The target is MLP-like protein 328 from Arabidopsis thaliana.

Target sequence: MATSGTYVTEVPLKGSAEKHYKRWRSENHLFPDAIGHHIQGVTIHDGEWDSHGAIKIWNYTCDGKPEVFKERREIDDENMAVTFRGLEGHVMEQLKVYDVIFQFIQKSPDDIICKITMIWEKQNDDMPEPSNYMKFVKSLAADMDDHVLKA

Starting nanobody, numbered sequentially along the chain: QWQLVESGGGLVQAGGSLRLSCTASGFTVSEYNSGWYRQTAGNEREWVAFITDEDEINYADSVKGRFTISRDNAKNTVYLQMNSLKPEDTAVYYCATIFKEPPPYGVYWGQGTPVTVSS

Co-folded model of the target and the binder:
Amino acid sequence: MATSGTYVTEVPLKGSAEKHYKRWRSENHLFPDAIGHHIQGVTIHDGEWDSHGAIKIWNYTCDGKPEVFKERREIDDENMAVTFRGLEGHVMEQLKVYDVIFQFIQKSPDDIICKITMIWEKQNDDMPEPSNYMKFVKSLAADMDDHVLKA
Amino acid sequence: QWQLVESGGGLVQAGGSLRLSCTASGFTVSEYNSGWYRQTAGNEREWVAFITDEDEINYADSVKGRFTISRDNAKNTVYLQMNSLKPEDTAVYYCATIFKEPPPYGVYWGQGTPVTVSS
């Protein structure tokens, strides 16, 4: 069993890569209203909503279980990518490295993909691989799609 | 020592109302995030309502405008007022307290209170 790894997946979305990127980069305060069954709250611990290096706290439900996650984000406007670097939370009880990169790529005028890269390392060999968290973040991107189109 | 006890469930006709209570003992509920979840047979628990230790409140789309979460700190109790109930609201309702930083992280669940909404 691998003790560390990288998962990569692509989620097809509609519309503008720039608008999707802006939602994930700068507008996380809109997540509870848009996809509240997944994300019940997002708060700023340090910085601003749109700041590189900001620290945010996420309250979410994954596999029917409420969890808390604290991350520092890194913003890459050139590539329309935002990285959530795991600092603390329920997931960090299982993983000592948990970094998730969301990159938005325009494929045609109305078709984009969200490329999700998850870099992880287990706290120890007894911990499960984080495949459920990859499924979870895929569902966030997919379910946010309609709400970005309507904005 | 730490406990969450739900009450207030029962049988009600569509369009009716119920008020669920979740009383904490052994800890101060207002210091943590609290939520209501519900579960039907064969499915995962689904989130219903959430209130933070700073009184930020959110609801699932399926219950917005019909359900209200609140907290009475003097009684150490979280409530869920459920109005305009529909048959699809039938479930076992669970109260949760979500521990956040510092580690260890955890969730305390009540034992659940069943709600049946007849058509």

All structures and outcomes here were predicted by computation, and none was measured at the bench.

## Mutant 1

In terms of predicted binding, p.Gly106Gln was a step backward from the starting design. Gly106, in the binder's CDR3, had only grazed target His90, and with glutamine there was no reliable pose to explain the loss. The starting design remained the current lead.

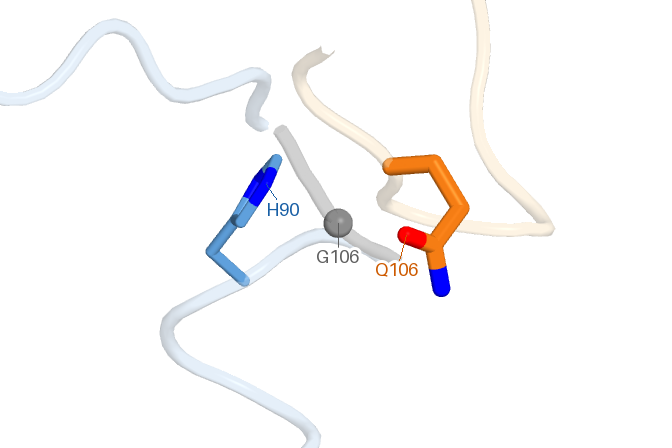
The p.Gly106Gln edit near target His90, with the old residue in gray, the new one in orange and the target in blue. Throughout, dashed lines are the polar contacts of just the one model drawn; the text goes by what most predictions agree on, which may be fewer bonds.

## Mutant 2

For p.Asn58Arg, the computed call was improved binding, making it the current lead. This CDR2 position kept its hydrogen bond to the target's Gln40 backbone, while the longer, positive arginine also packed against target Pro32 and took over the salt bridge to target Asp33 from binder Lys64.

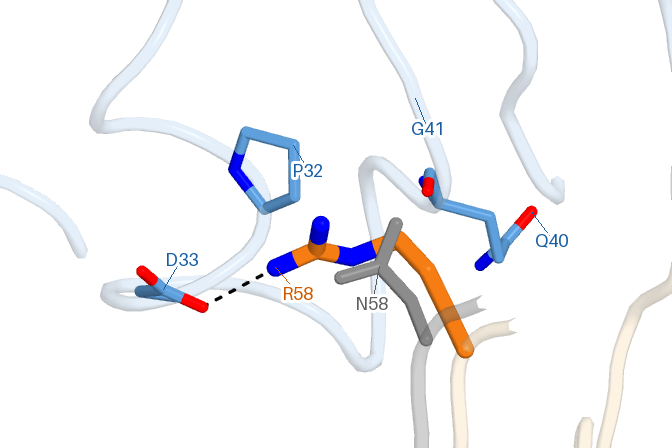
The p.Asn58Arg edit with target Pro32, Asp33 and Gln40.

## Mutant 3

The predicted verdict on p.Pro104Lys was essentially unchanged binding, so it was not kept. The CDR3 proline had only brushed target Glu93, and lysine found no lasting partner despite that nearby negative charge.

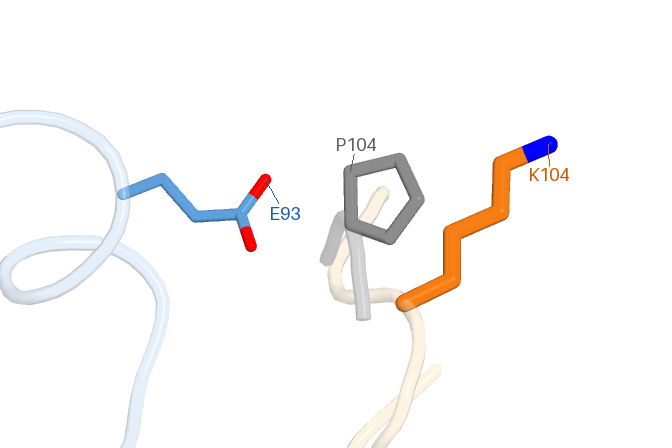
The p.Pro104Lys edit with target Glu93.

## Mutant 4

For p.Phe99Asn, modelled binding held steady, and the current lead stayed. Both residues at this CDR3 position merely skimmed target His90, suggesting that the ring contributed little directly.

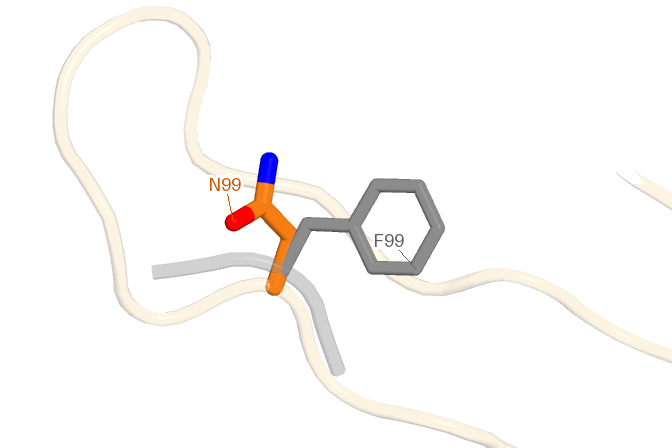
The p.Phe99Asn edit, with no target residue close enough to draw.

## Mutant 5

Checked in silico, p.Lys100Met looked like a wash and was left behind. The CDR3 lysine had hardly reached target Val68, whereas methionine packed against Val68 and Glu88. Binder Tyr105 lost its hydrogen bond to target Glu88, possibly offsetting the extra packing.

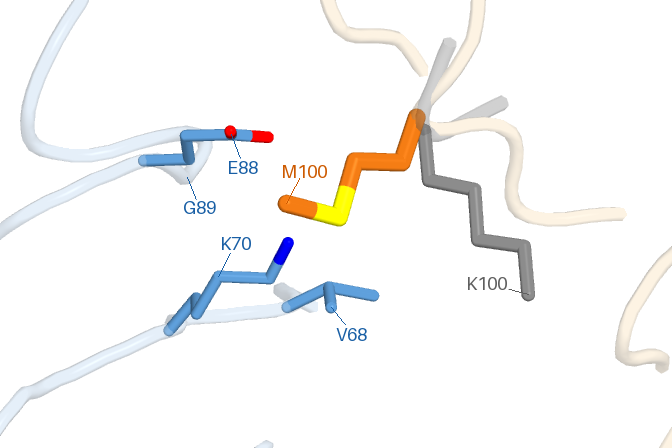
The p.Lys100Met edit with target Val68, Lys70, Glu88 and Gly89.

## Mutant 6

In predicted binding, p.Ile98Arg was a large step backward from the current lead. The CDR3 isoleucine had rested on target Pro66, and the mutant could not be placed with confidence. A long, charged side chain probably suited that nonpolar contact poorly.

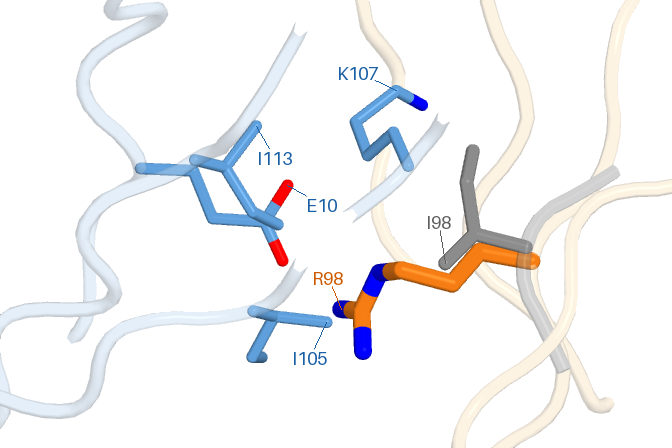
The p.Ile98Arg edit, with the old binder overlaid on the new pose near target Glu10, Ile105, Lys107 and Ile113.

## Mutant 7

For p.Ile98Trp + p.Tyr105His, the computed call was weakened binding, and neither CDR3 edit was kept. Tryptophan still packed against target Pro66 and hydrogen-bonded to target Asn59, which lost its contacts with binder Asn33 and Phe50. Tyrosine had hydrogen-bonded to target Glu88 and covered Gly89, His90 and Glu93, while the smaller histidine only grazed His90. Either edit could have caused the decline.

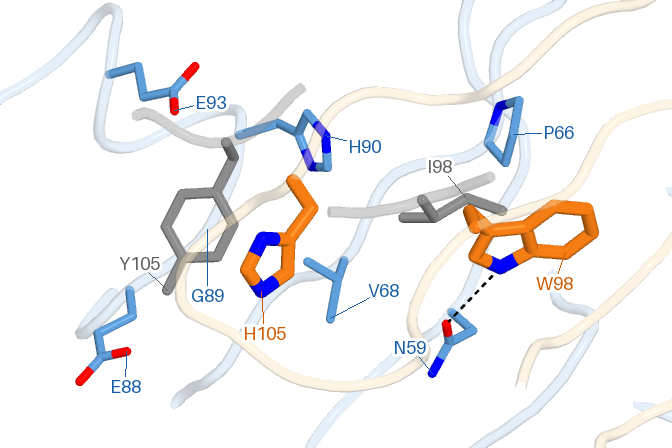
The p.Ile98Trp + p.Tyr105His edits with target Asn59, Pro66, Glu88 and His90.

## Mutant 8

The predicted verdict on p.Lys100Phe + p.Pro104Glu + p.Gly106Met was greatly improved binding, and this CDR3 mutant became the current lead. Where lysine had just reached target Val68, phenylalanine spread across Val68, Glu88, Gly89 and His90. Binder Met106 replaced glycine's glancing contact with a backbone hydrogen bond to target His90, while binder Glu104 had no consistent partner. The ring's broad packing was a plausible contributor, though this mutant alone could not separate the edits.

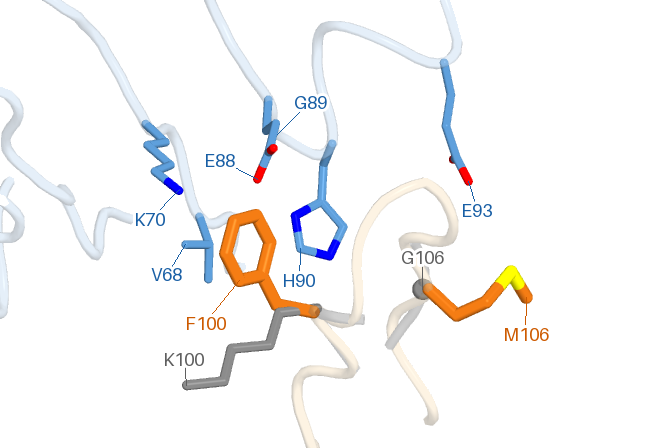
The p.Lys100Phe + p.Gly106Met edits with target Val68, Glu88, Gly89 and His90.

## Mutant 9

For p.Ala96Ile, modelled binding was much lower, so alanine stayed. At the base of CDR3, isoleucine turned a marginal contact with target Pro66 into packing, but binder Ile98 lost its hold there. Hydrogen bonds from binder Asn33 to target Asn59 and binder Arg58 to target Gln40 also disappeared, suggesting that the added bulk shifted the interface.

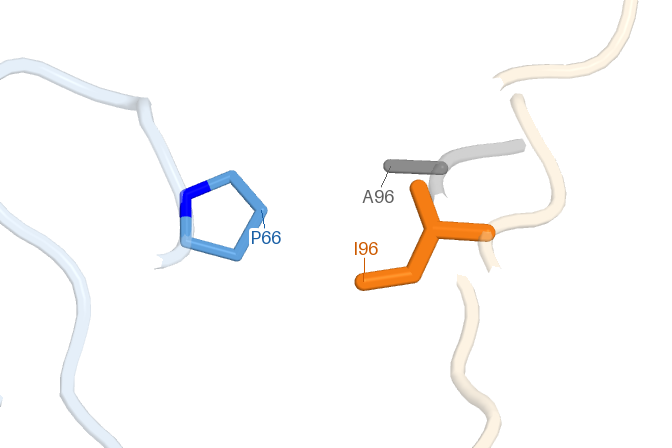
The p.Ala96Ile edit with target Pro66.

## Mutant 10

In silico, p.Glu104Thr + p.Val107Thr looked about even with the current lead and was not adopted. In CDR3, position 104 went from no stable contact to brushing target Glu93. Binder Thr107, similar in shape to valine, kept the packing on target Lys65 and Pro66 and added a hydrogen bond to the latter's backbone, without evident benefit.

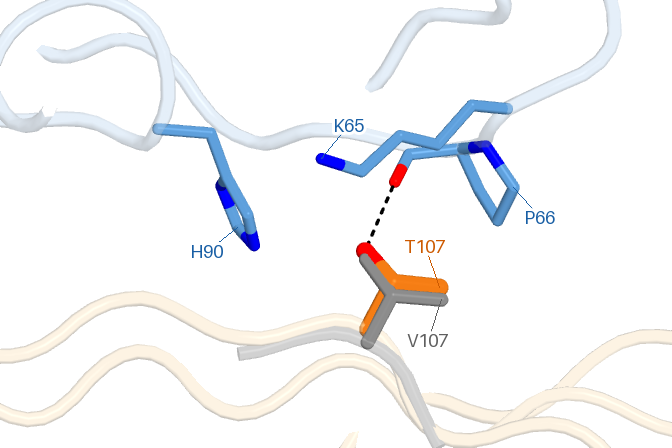
The p.Val107Thr edit with target Lys65, Pro66 and His90.

## Mutant 11

In terms of expected binding, p.Phe100Ile fell far behind the current lead. Isoleucine retained target Val68 but gave up Glu88, Gly89 and His90, and binder Phe99 lost its backbone hydrogen bond to target His90. Hydrophobicity alone apparently could not replace a broad, flat ring.

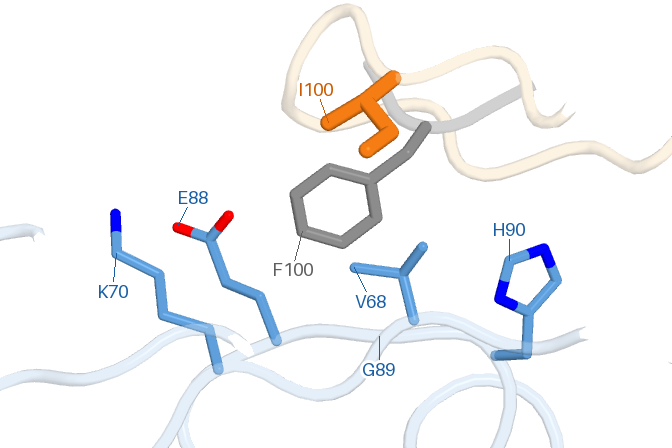
The p.Phe100Ile edit with target Val68, Glu88, Gly89 and His90.

## Mutant 12

The computed call for p.Thr52Gln + p.Ile98Thr + p.Pro103Arg was weaker binding, and the set was dropped. Binder positions 52 in CDR2 and 103 in CDR3, previously without stable partners, only grazed target Asn59 and Glu88, respectively. Position 98 traded target Pro66 for Val68. Binder Arg58 and Phe99 lost their hydrogen bonds to the target, but no single edit could be blamed.

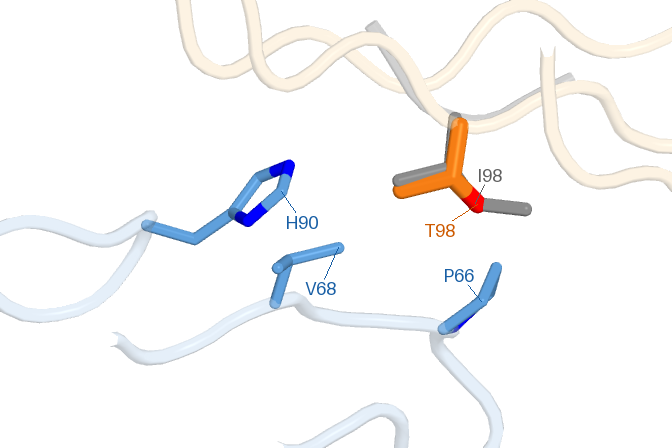
The p.Ile98Thr edit with target Pro66, Val68 and His90.

## Mutant 13

The verdict on p.Phe50Leu was about the same predicted binding, so phenylalanine stayed. The CDR2 ring had packed against target Gln40 and Asn59, whereas leucine scarcely reached Gln40. A new hydrogen bond from binder Arg58 to the target's Pro32 backbone may have compensated.

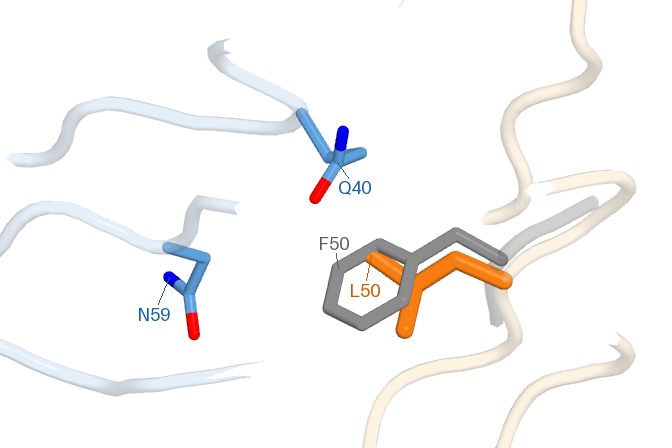
The p.Phe50Leu edit with target Gln40 and Asn59.

## Mutant 14

For p.Ala96Ile + p.Val107Gln, modelled binding was lower than the current lead's. Isoleucine again packed against target Pro66. Glutamine exchanged valine's packing on target Lys65 and Pro66 for a hydrogen bond to the Pro66 backbone and contact with His90. Binder Phe99 and Met106 lost their backbone hydrogen bonds to that histidine, which may have outweighed the gains.

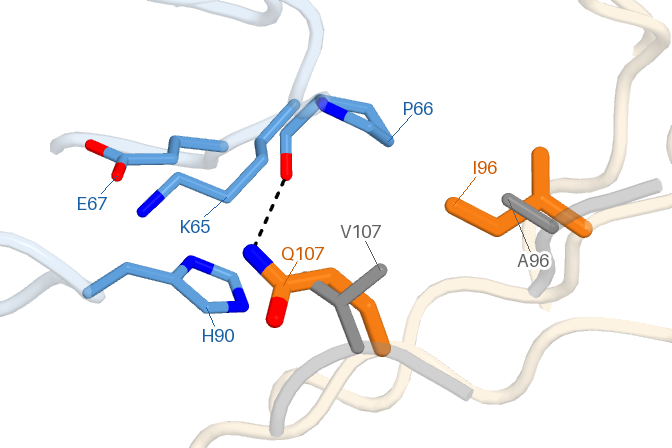
The p.Ala96Ile + p.Val107Gln edits with target Lys65, Pro66 and His90.

## Mutant 15

Checked in silico, p.Arg58Asn + p.Ile98Gly + p.Phe99Tyr looked like a major downgrade and was discarded. It removed the charge that paired with target Asp33 and a side chain resting on target Pro66. With no dependable pose, the fate of the backbone bond from binder position 99 to target His90 was unknown.

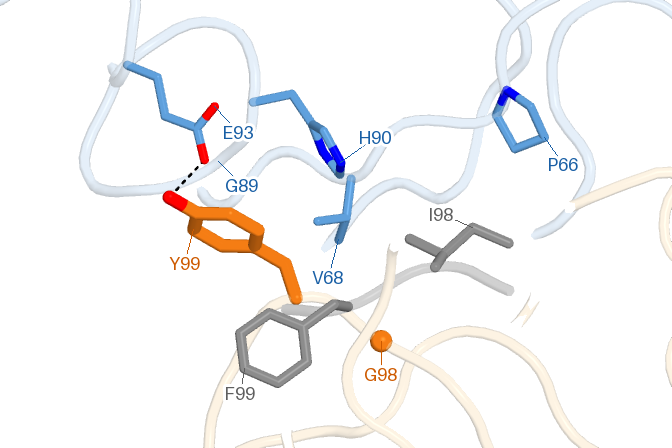
The p.Ile98Gly + p.Phe99Tyr edits with target Pro66, Val68 and His90.

## Mutant 16

In predicted binding, p.Arg58Ser + p.Ile98Lys + p.Tyr105His was a large step down from the current lead, and its pose was uncertain. Serine could not preserve the salt bridge to target Asp33, lysine put charge where isoleucine had met target Pro66, and histidine shrank the ring covering target Glu88, Gly89, His90 and Glu93. Any of these could have contributed.

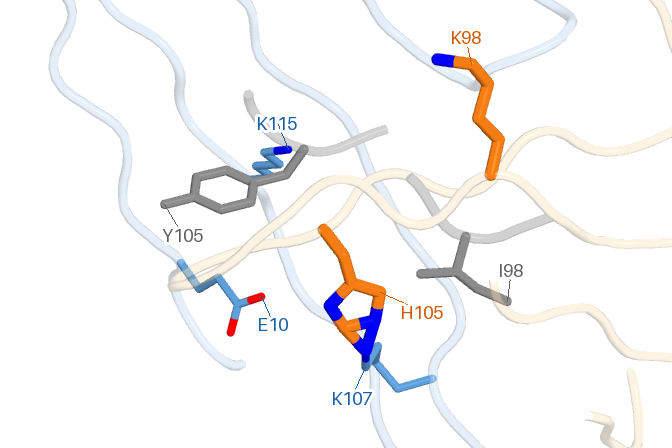
The p.Ile98Lys + p.Tyr105His edits, with the old binder overlaid on the new pose near target Glu10, Lys107 and Lys115.

## Mutant 17

For p.Pro102Gln + p.Val107Arg, the computed call was sharply weakened binding, so the current lead stood. In CDR3, proline had packed against target Glu88, and valine against target Lys65 and Pro66. No trustworthy pose emerged, leaving a looser loop or repulsion from target Lys65 as guesses.

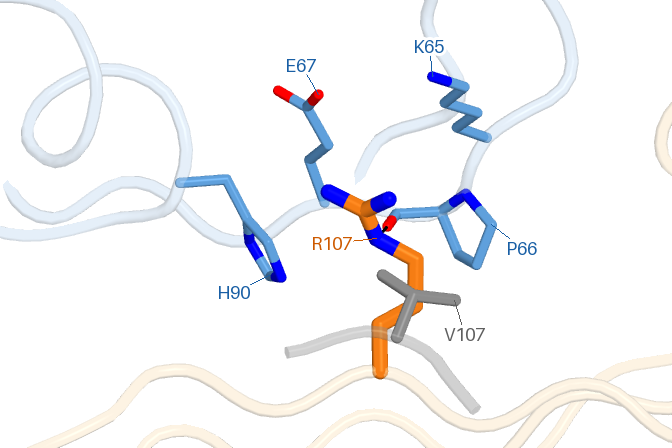
The p.Val107Arg edit with target Lys65, Pro66, Glu67 and His90.

## Mutant 18

The predicted verdict on p.Phe100Gln was greatly reduced binding, and phenylalanine was retained. The mutant had no convincing placement. Flexible, polar glutamine presumably could not reproduce the ring's packing across target Val68, Glu88, Gly89 and His90.

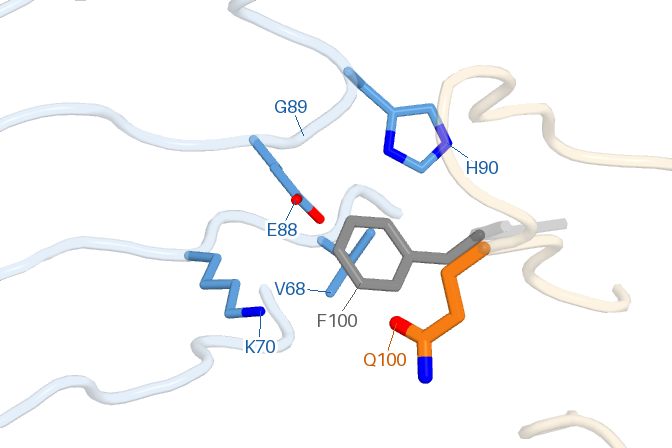
The p.Phe100Gln edit with target Val68, Glu88, Gly89 and His90.

## Mutant 19

For p.Ile98Thr + p.Met106Ala, modelled binding was higher, and both edits were kept. Threonine replaced isoleucine's packing on target Pro66 with light touches on Pro66, Val68 and His90. Alanine preserved methionine's backbone hydrogen bond to target His90. These contacts did not explain the gain, and neither edit was tested alone.

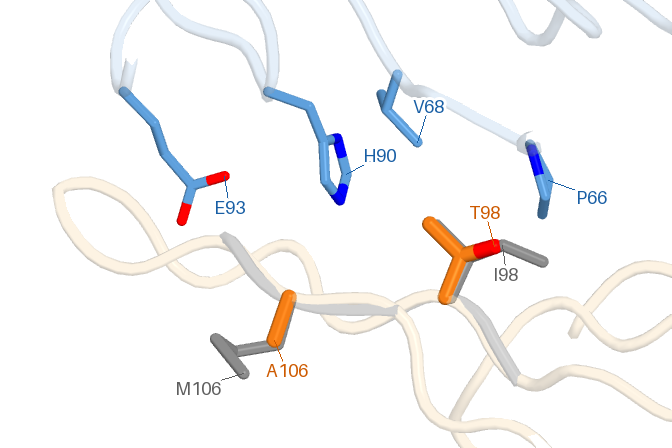
The p.Ile98Thr + p.Met106Ala edits with target Pro66, Val68, His90 and Glu93.

## What the predictions favored

Mutant 19 was the best overall, with a confidently modelled interface and far better predicted binding than the start. Relative to that start, it carried p.Asn58Arg + p.Ile98Thr + p.Lys100Phe + p.Pro104Glu + p.Gly106Ala.

Final sequence: QWQLVESGGGLVQAGGSLRLSCTASGFTVSEYNSGWYRQTAGNEREWVAFITDEDEIRYADSVKGRFTISRDNAKNTVYLQMNSLKPEDTAVYYCATTFFEPPEYAVYWGQGTPVTVSS

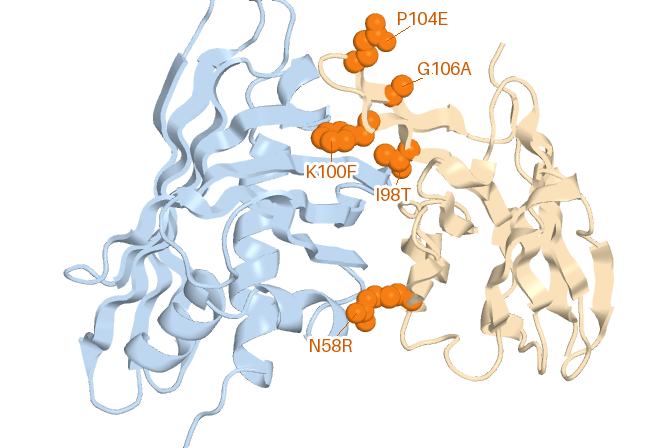
The final complex, with the target in pale blue, the binder in pale orange and side chains that differ from the start as orange spheres.

The predictions favored aromatic coverage of the target surface around Val68, Glu88, Gly89 and His90. Binder Phe100 had the clearest support, while the case for Tyr105 rested on its contacts and on combined edits. In CDR2, they favored Arg58, whose length and charge let it reach target Asp33.

Binder positions 99 and 106 held target His90 through their backbones, and alanine sufficed at 106. Target Pro66 sat against binder Tyr37, Val107 and Trp109, while binder Trp47 covered target Gly36, His37, Gln40 and Thr61, although those framework aromatics were never varied. Binder positions 50, 99 and 104 each tolerated a substitution.

On the binder, the predictions argued against isoleucine or glutamine at 100, extra bulk at 96, positive charge at 98 and glutamine at 106. New contacts were generally not worth disturbing the existing hydrogen bonds to target Gln40, Asn59 and His90.